# Editing a minibinder against a bacterial GNAT-family protein

The target is a predicted bacterial N-acyltransferase of the GNAT family: MWPEKDIEYVKLKDDHLGKHYGLFSNGNLVSVISLFETNNIVQFRKFATLQELQGKGYGSKLLTFAIKEAEKKGVRSFWCNARVNKIAFYKKFGLEVIEDPVIKDGMKYVKMNKNF

The starting minibinder has 94 residues: RPYIENPTGLPEATVRRKALKAALAFYLIDQLDLDDTDDEAAAAILRALLDVPFDNEARLPVVVERIVARPGPDGSEQAAPARYRPRTPADDAQ

This is the structural model for those sequences.
């Protein structure tokens, strides 16, 4: 297990590409997420955690951090297009399925949303 | 806790390396042309970055196209985002 004292959260500069956060552990970029806001609604995309570290809480730490950052800014809705096999994971953070699944490039996705 | 602006021009090798890793990661992930979370493809990019020699920008498979030109009065960089494009043989002729 990675010691928490070696964990760093970083934010890249804001621009038209959104707000981009990364989680470093022991000098390695282990998880990333990007937040795109319009009218106090945030969509997050590009949420990923290094495969060998999945299921060990790194993604959870970064998503929790990103949700708190959005809440601080007065965001009212926080949503993503989730793969259907990740619904249970996102439900742990208060997201709920709000639309029927769609197929994109052979993969099933479902829109999930958290209201603050 | 370091708050890293866009990575180019940073003063310390360690901070620069982390900033380059993050910027390249987001550049590559952005090239996936996804409007959703796609943790498999993005995770594969994170895995690939473990093997990239970030201590030598000349060996990166991309080049920085736009760089913050100079620090502002408060030490901040100019607000021009760094962009990456694929490296070509012409880049190696320099």
């Amino acid at each position: 297990m990675w010691p928490e004292k070696d964990i760093e959260y970083v934010k890249l500069k804001d621009d038209h590409l959104g707000k981009h956060y990364g989680l470093f552990s022991n000098g390695n970029l282990v998880s990333v997420i990007s937040l795109f806001e319009t009218n106090n609604i945030v969509q997050f995309r590009k949420f990923a955690t290094l495969q060998e570290l999945q299921g060990k809480g790194y993604g959870s730490k970064l998503l929790t951090f990103a949700i708190k950052e959005a809440e601080k800014k007065g965001v009212r809705s926080f949503w993503c297009n989730a793969r259907v096999n990740k619904i249970a994971f996102y439900k742990k953070f208060g997201l709920e399925v709000i639309e029927d699944p769609v197929i994109k490039d052979g993969m099933k996705y479902v829109k999930m949303n958290k209201n603050f | 806790r370091p708050y890293i602006e866009n990575p180019t021009g940073l003063p310390e090798a360690t901070v620069r390396r982390k900033a380059l890793k993050a910027a390249l990661a987001f550049y590559l992930i952005d090239q996936l042309d996804l409007d959703d979370t796609d943790d498999e493809a993005a995770a594969a990019i994170l895995r690939a970055l473990l093997d990239v020699p970030f201590d030598n920008e000349a060996r990166l498979p991309v080049v920085v196209e736009r760089i913050v030109a100079r620090p502002g009065p408060d030490g901040s960089e100019q607000a021009a985002p760094a962009r990456y494009r694929p490296r070509t043989p012409a880049d190696d002729a320099q």

The site combines hydrophobic target residues, including F24, L29, V32 and L50, with charged ones, including K46, E52, R83 and K104. Every effect on binding described here comes from a computed assessment of modelled structures, not from measurement.

Residues are the binder's unless assigned to the target. The parent is the best design so far.

## K21->N and E77->Q

Q: In helix 1, K21 touches target F24 and hydrogen-bonds to the target's G27 backbone, while E77 has no steady partner. What do K21->N and E77->Q do?

A: Predicted affinity is lower, and no reliable pose emerges. Asparagine may lack lysine's reach, but neither edit is isolated.

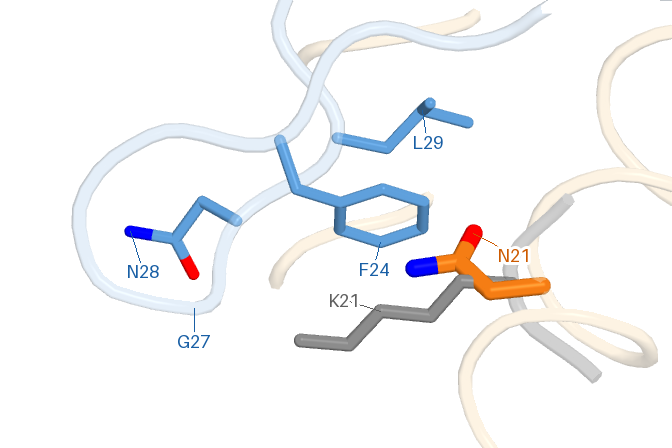
K21->N near target F24 and G27, with the old side chain gray, the new orange and target residues blue. In every panel, a dashed line is a polar contact in that particular model; the text follows the consensus of the predictions, so the two can differ.

## D36->F

Q: Loop residue D36 hydrogen-bonds to target N81, touches target Y109 and pairs with target K104. How does D36->F fare?

A: The design is less likely to bind, by the model, and its placement is uncertain. Phenylalanine's ring can form neither the hydrogen bond nor the salt bridge, a plausible cause.

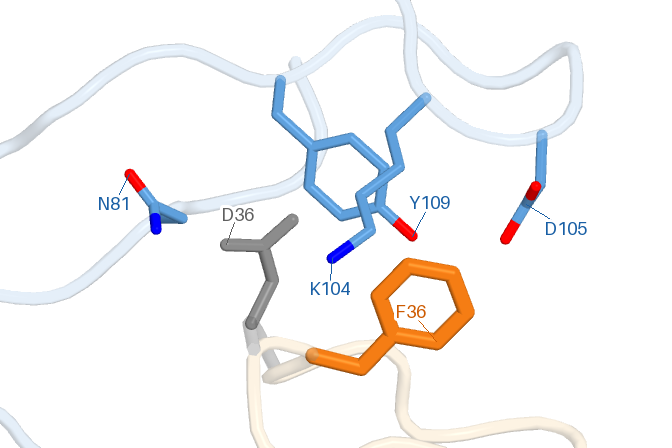
D36->F beside target N81, K104 and Y109.

## I4->E

Q: I4, in strand 1, rests against target V10. What follows from I4->E?

A: The design scores below the parent, with no dependable pose. A charge probably suits this hydrophobic contact poorly.

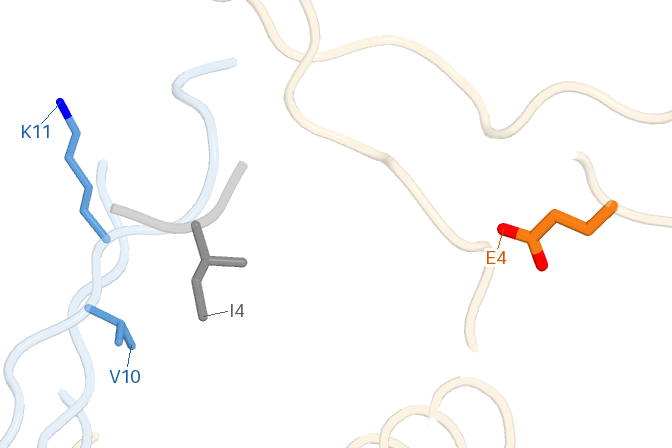
I4->E, laid onto the parent's pose, near target V10 and K11.

## K18->R and A82->V

Q: K18, in helix 1, pairs with target E8 and touches target F24; A82, in strand 3, has no steady contact. What about K18->R with A82->V?

A: The modelled interface improves, and both edits carry forward. The pose shifts: R18 keeps only target F24, and V82 forms a backbone hydrogen bond with target H20. R70 reaches target F65, while P73 and D74 meet target K61. This added surface may explain the gain, which neither edit can claim alone.

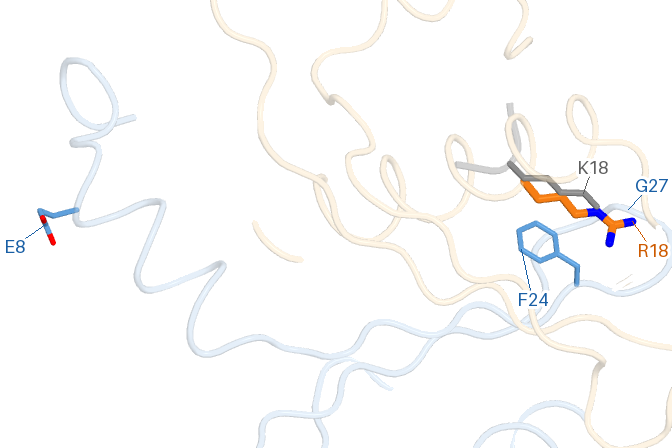
K18->R with target E8, F24 and G27.

## P81->D

Q: P81, in strand 3, lies against target Y21. How does P81->D compare?

A: Predicted affinity is higher, making this the parent. D81 keeps that contact and forms a salt bridge with target K19, while Y84 reaches target H16. Charge pairing may help, as may removing proline from a strand.

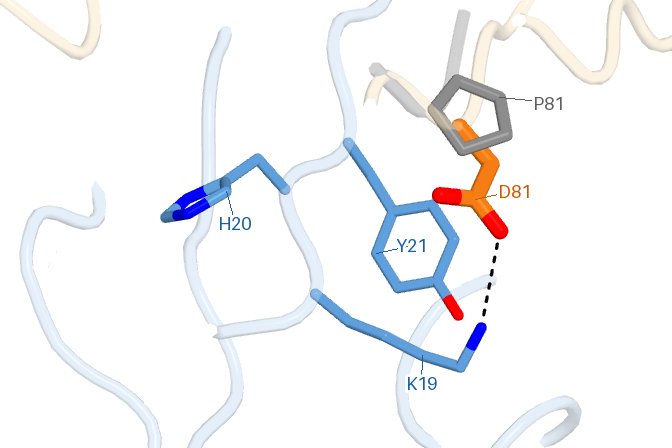
P81->D with target K19, H20 and Y21.

## L46->P and R47->K

Q: In helix 2, L46 nestles among target L29, V32, A48, T49 and L50; R47 touches target L50 and pairs with target E52. What do L46->P and R47->K do?

A: The design is predicted to bind more weakly. The pose shifts, P46 only grazes target Q51 and E52, and a backbone hydrogen bond replaces the salt bridge at position 47. Proline probably disrupts both helix and packing, though K47 may contribute.

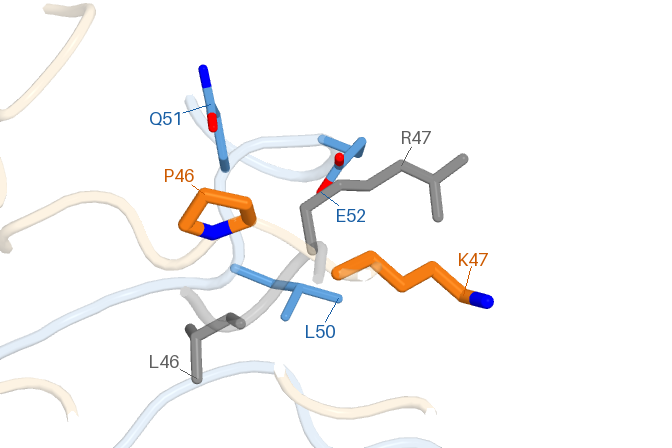
L46->P and R47->K near target L50, Q51 and E52, with the old binder laid onto the new pose.

## R18->Q and R70->G

Q: R18 touches target F24; R70, in strand 2, meets target F65 and pairs with target E69. How do R18->Q and R70->G fare?

A: The modelled interface deteriorates. Q18 retains its contact, but G70 has none, and K21 loses its contact with target L29. Removing R70's side chain is one plausible cause.

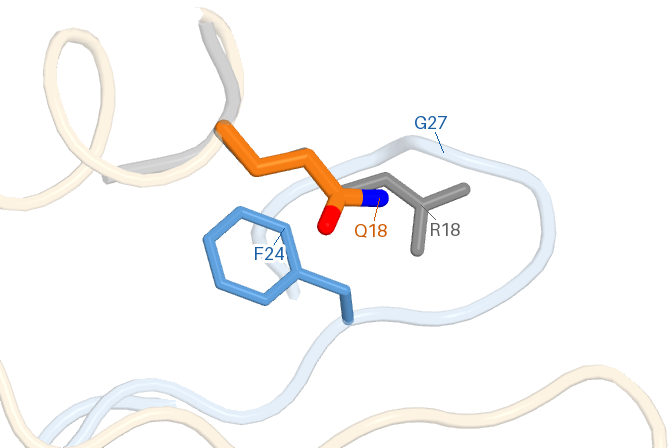
R18->Q near target F24 and G27.

## R18->L and V82->Q

Q: R18 leans on target F24, and V82's backbone bonds to target H20. What follows from R18->L with V82->Q?

A: Predicted affinity is lower. L18 still meets target F24, while Q82 touches target L12 and loses the backbone bond. K21 again leaves target L29. Either edit could be responsible.

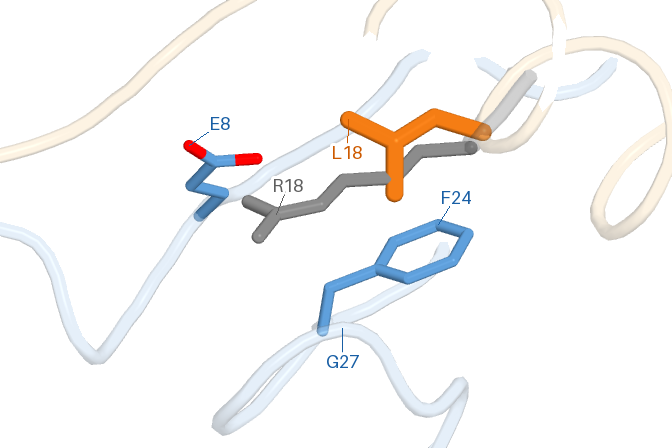
R18->L with target E8, F24 and G27.

## D39->V

Q: D39, in helix 2, only brushes target K46, F47 and A48. What does D39->V do?

A: The design scores about level with the parent, which stays. V39 grazes target F47, A48 and R83, suggesting that this position contributes little.

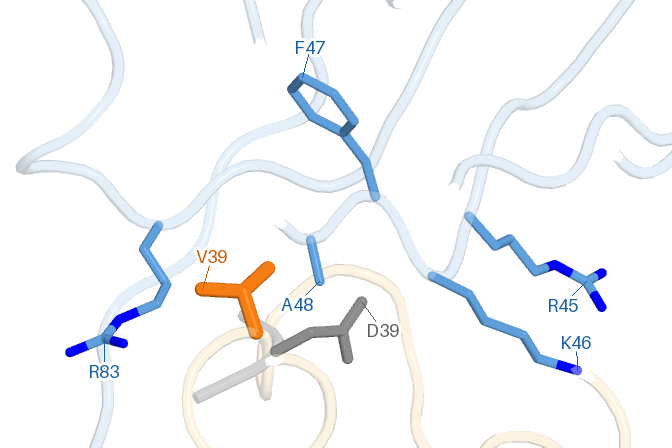
D39->V near target K46, F47, A48 and R83.

## A19->V and K21->I

Q: In helix 1, A19 has no steady partner and K21 touches target L29. How do A19->V and K21->I compare?

A: The design is far less likely to bind, by the model. Local contacts are unchanged and do not explain this. Elsewhere, salt bridges vanish between D38 and target R83 and between D81 and target K19.

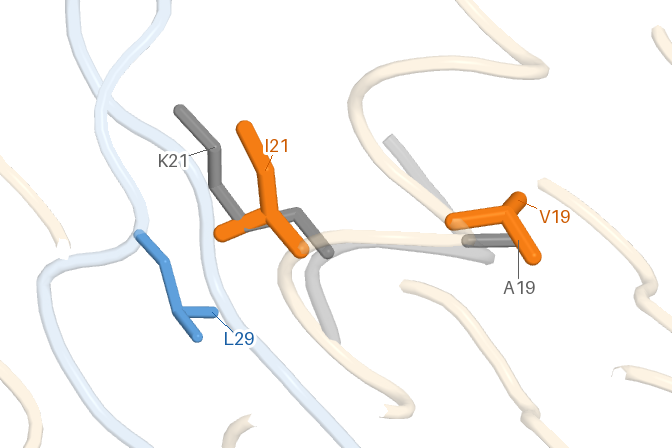
K21->I and A19->V with target L29.

## A79->I

Q: A79, in strand 3, touches target F65. What is the effect of A79->I?

A: The design is predicted to bind more tightly and becomes the parent. I79 spans target Y21, L23 and F65, probably filling a hydrophobic patch that alanine cannot. Its branched side chain also suits a strand, and neighbouring A80 now meets target F24.

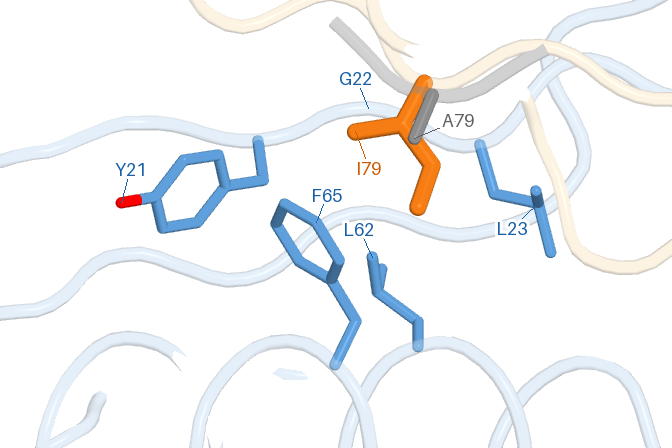
A79->I among target Y21, L23, L62 and F65.

## L50->Q and S76->D

Q: The binder's L50, in helix 2, touches target N28 and L50; loop residue S76 shares a backbone hydrogen bond with target N26. What about L50->Q with S76->D?

A: Predicted affinity is about the same, and the parent stays. Q50 touches target L50 and hydrogen-bonds to the target's L29 backbone, while D76 only skims the target. The edits could cancel, or both be neutral.

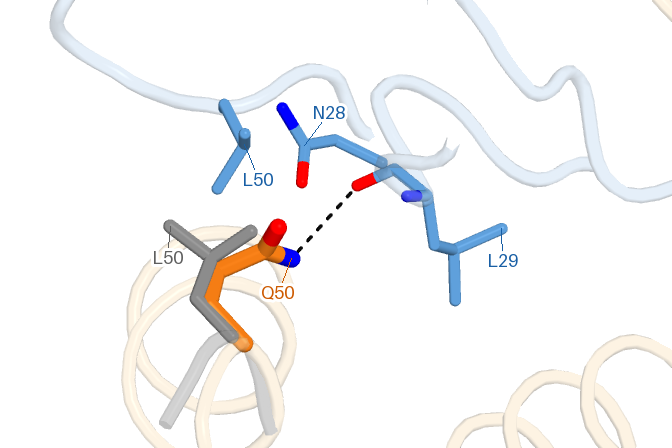
L50->Q with target N28, L29 and L50.

## L50->Q

Q: What does L50->Q do alone, replacing the leucine against target N28 and L50?

A: The modelled interface rates much the same, and the edit is not kept. Q50 again bonds to the target's L29 backbone, perhaps offsetting lost packing.

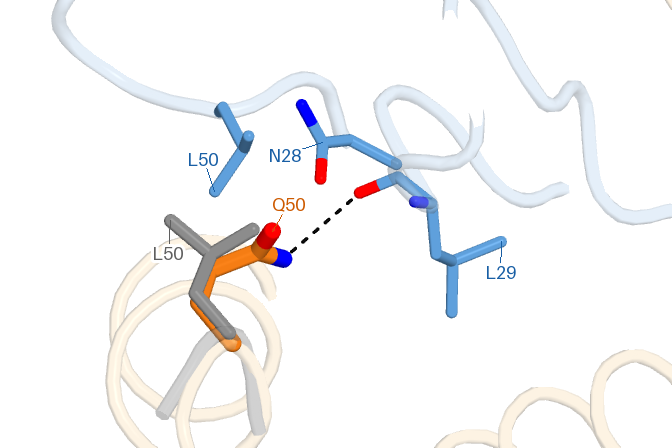
L50->Q alone, beside target N28, L29 and L50.

## S76->D

Q: And S76->D alone, where the backbone bonds to target N26?

A: Predicted affinity hardly moves, so the parent stands. D76 only brushes target F24 and N26, making that bond look dispensable. Each edit of the pair thus appears neutral.

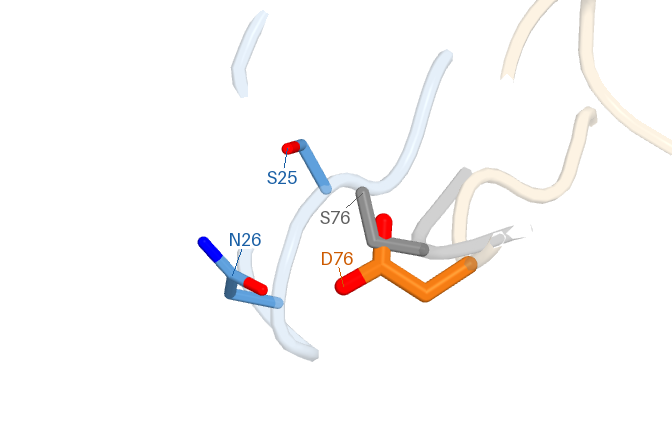
S76->D near target S25 and N26.

## R18->T and Y84->Q

Q: R18 contacts target F24, and Y84, in strand 3, rests on target H20. How do R18->T and Y84->Q fare?

A: The design scores below the parent. T18 keeps its contact, and Q84 touches target H20 and hydrogen-bonds to target D15. Losing the aromatic ring may matter, as may K21 leaving target L29, which accompanies every replacement of R18.

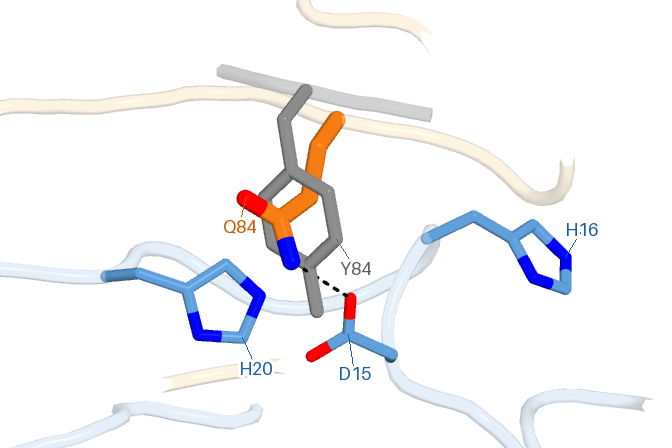
Y84->Q with target D15, H16 and H20.

## Y84->F

Q: Y84 lies on target H20. What happens when Y84->F removes its hydroxyl?

A: Binding is about as likely, by the model, and the parent stays. F84 keeps the contact, so the hydroxyl seems unnecessary.

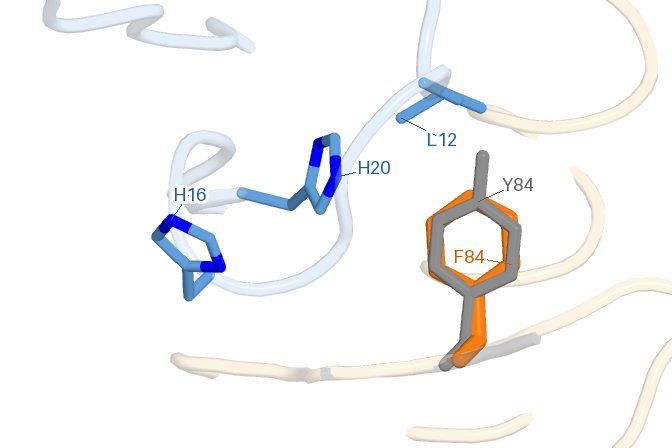
Y84->F near target L12, H16 and H20.

## V82->T

Q: V82 bonds backbone to backbone with target H20. How does V82->T compare?

A: It scores roughly level and is not kept. The bond survives, probably because threonine shares valine's branched, strand-friendly shape.

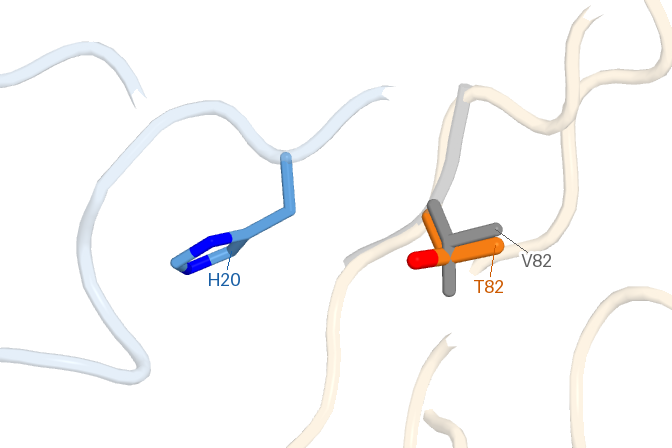
V82->T beside target H20.

## R70->A and I79->V

Q: R70 engages target F65 and E69, while I79 covers target Y21, L23 and F65. What do R70->A and I79->V do?

A: Predicted affinity is essentially unchanged, and the parent remains. A70 keeps target F65 without the salt bridge, and V79 meets target Y21, L62 and F65. Preserved hydrophobic packing may be enough.

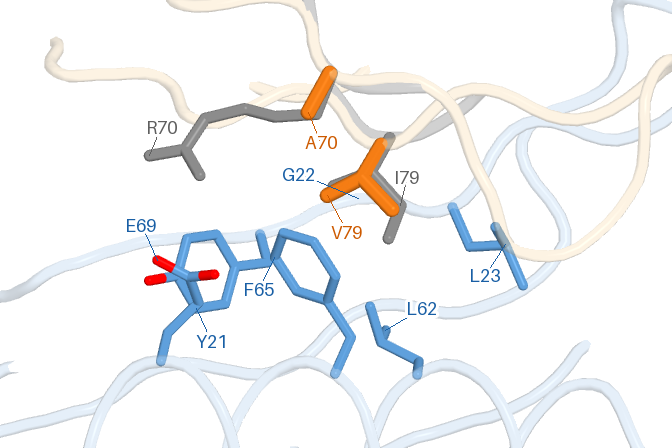
I79->V and R70->A among target Y21, L23, L62, F65 and E69.

## A22->G and E77->I

Q: A22, in helix 1, touches target F24; E77, in strand 3, now meets target S25 and pairs with target K61. What follows from A22->G with E77->I?

A: The modelled interface deteriorates. G22 only grazes target L29, and I77 touches target L23 and K61 without a salt bridge. A helix loosened by glycine, the lost charge pair, or both may be responsible.

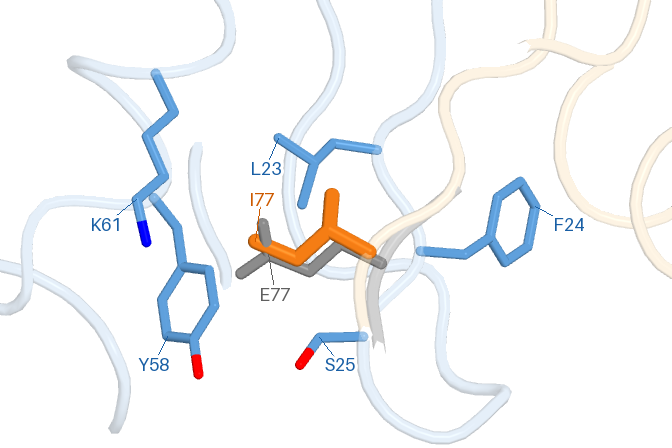
E77->I near target L23, S25 and K61.

## The best design and what the target wants

The best design carries K18->R, A79->I, P81->D and A82->V, and scores far above the start: RPYIENPTGLPEATVRRRALKAALAFYLIDQLDLDDTDDEAAAAILRALLDVPFDNEARLPVVVERIVARPGPDGSEQIADVRYRPRTPADDAQ

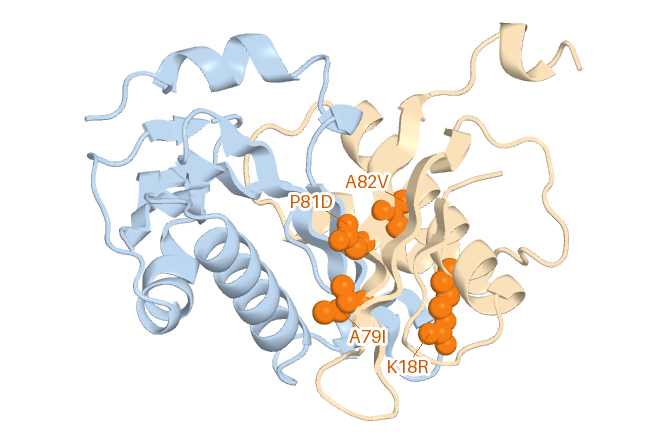
The final complex, with the target pale blue, the binder pale orange and side chains that differ from the start as orange spheres.

The predictions favor a binder strand whose backbone, at Q78, A80 and V82, pairs with target F24, G22 and H20. They prefer a branched hydrophobic residue at 79, valine or threonine at 82, and possibly an aromatic ring at 84. Aspartate ranks above proline at 81, although its salt bridge is absent from the final model.

Elsewhere, the favored designs keep L46 in the hydrophobic patch around target L29 and V32, D36 beside target N81, and R18, K21 and A22 over target F24 and L29. Evidence for these helix positions comes only from paired edits. Positions 39, 50 and 76 tolerate the substitutions tried.

The predictions argue against glutamate at 4 and phenylalanine at 36 and, less directly, against proline or glycine at helical contacts. The combination of A19->V and K21->I brings the largest predicted loss.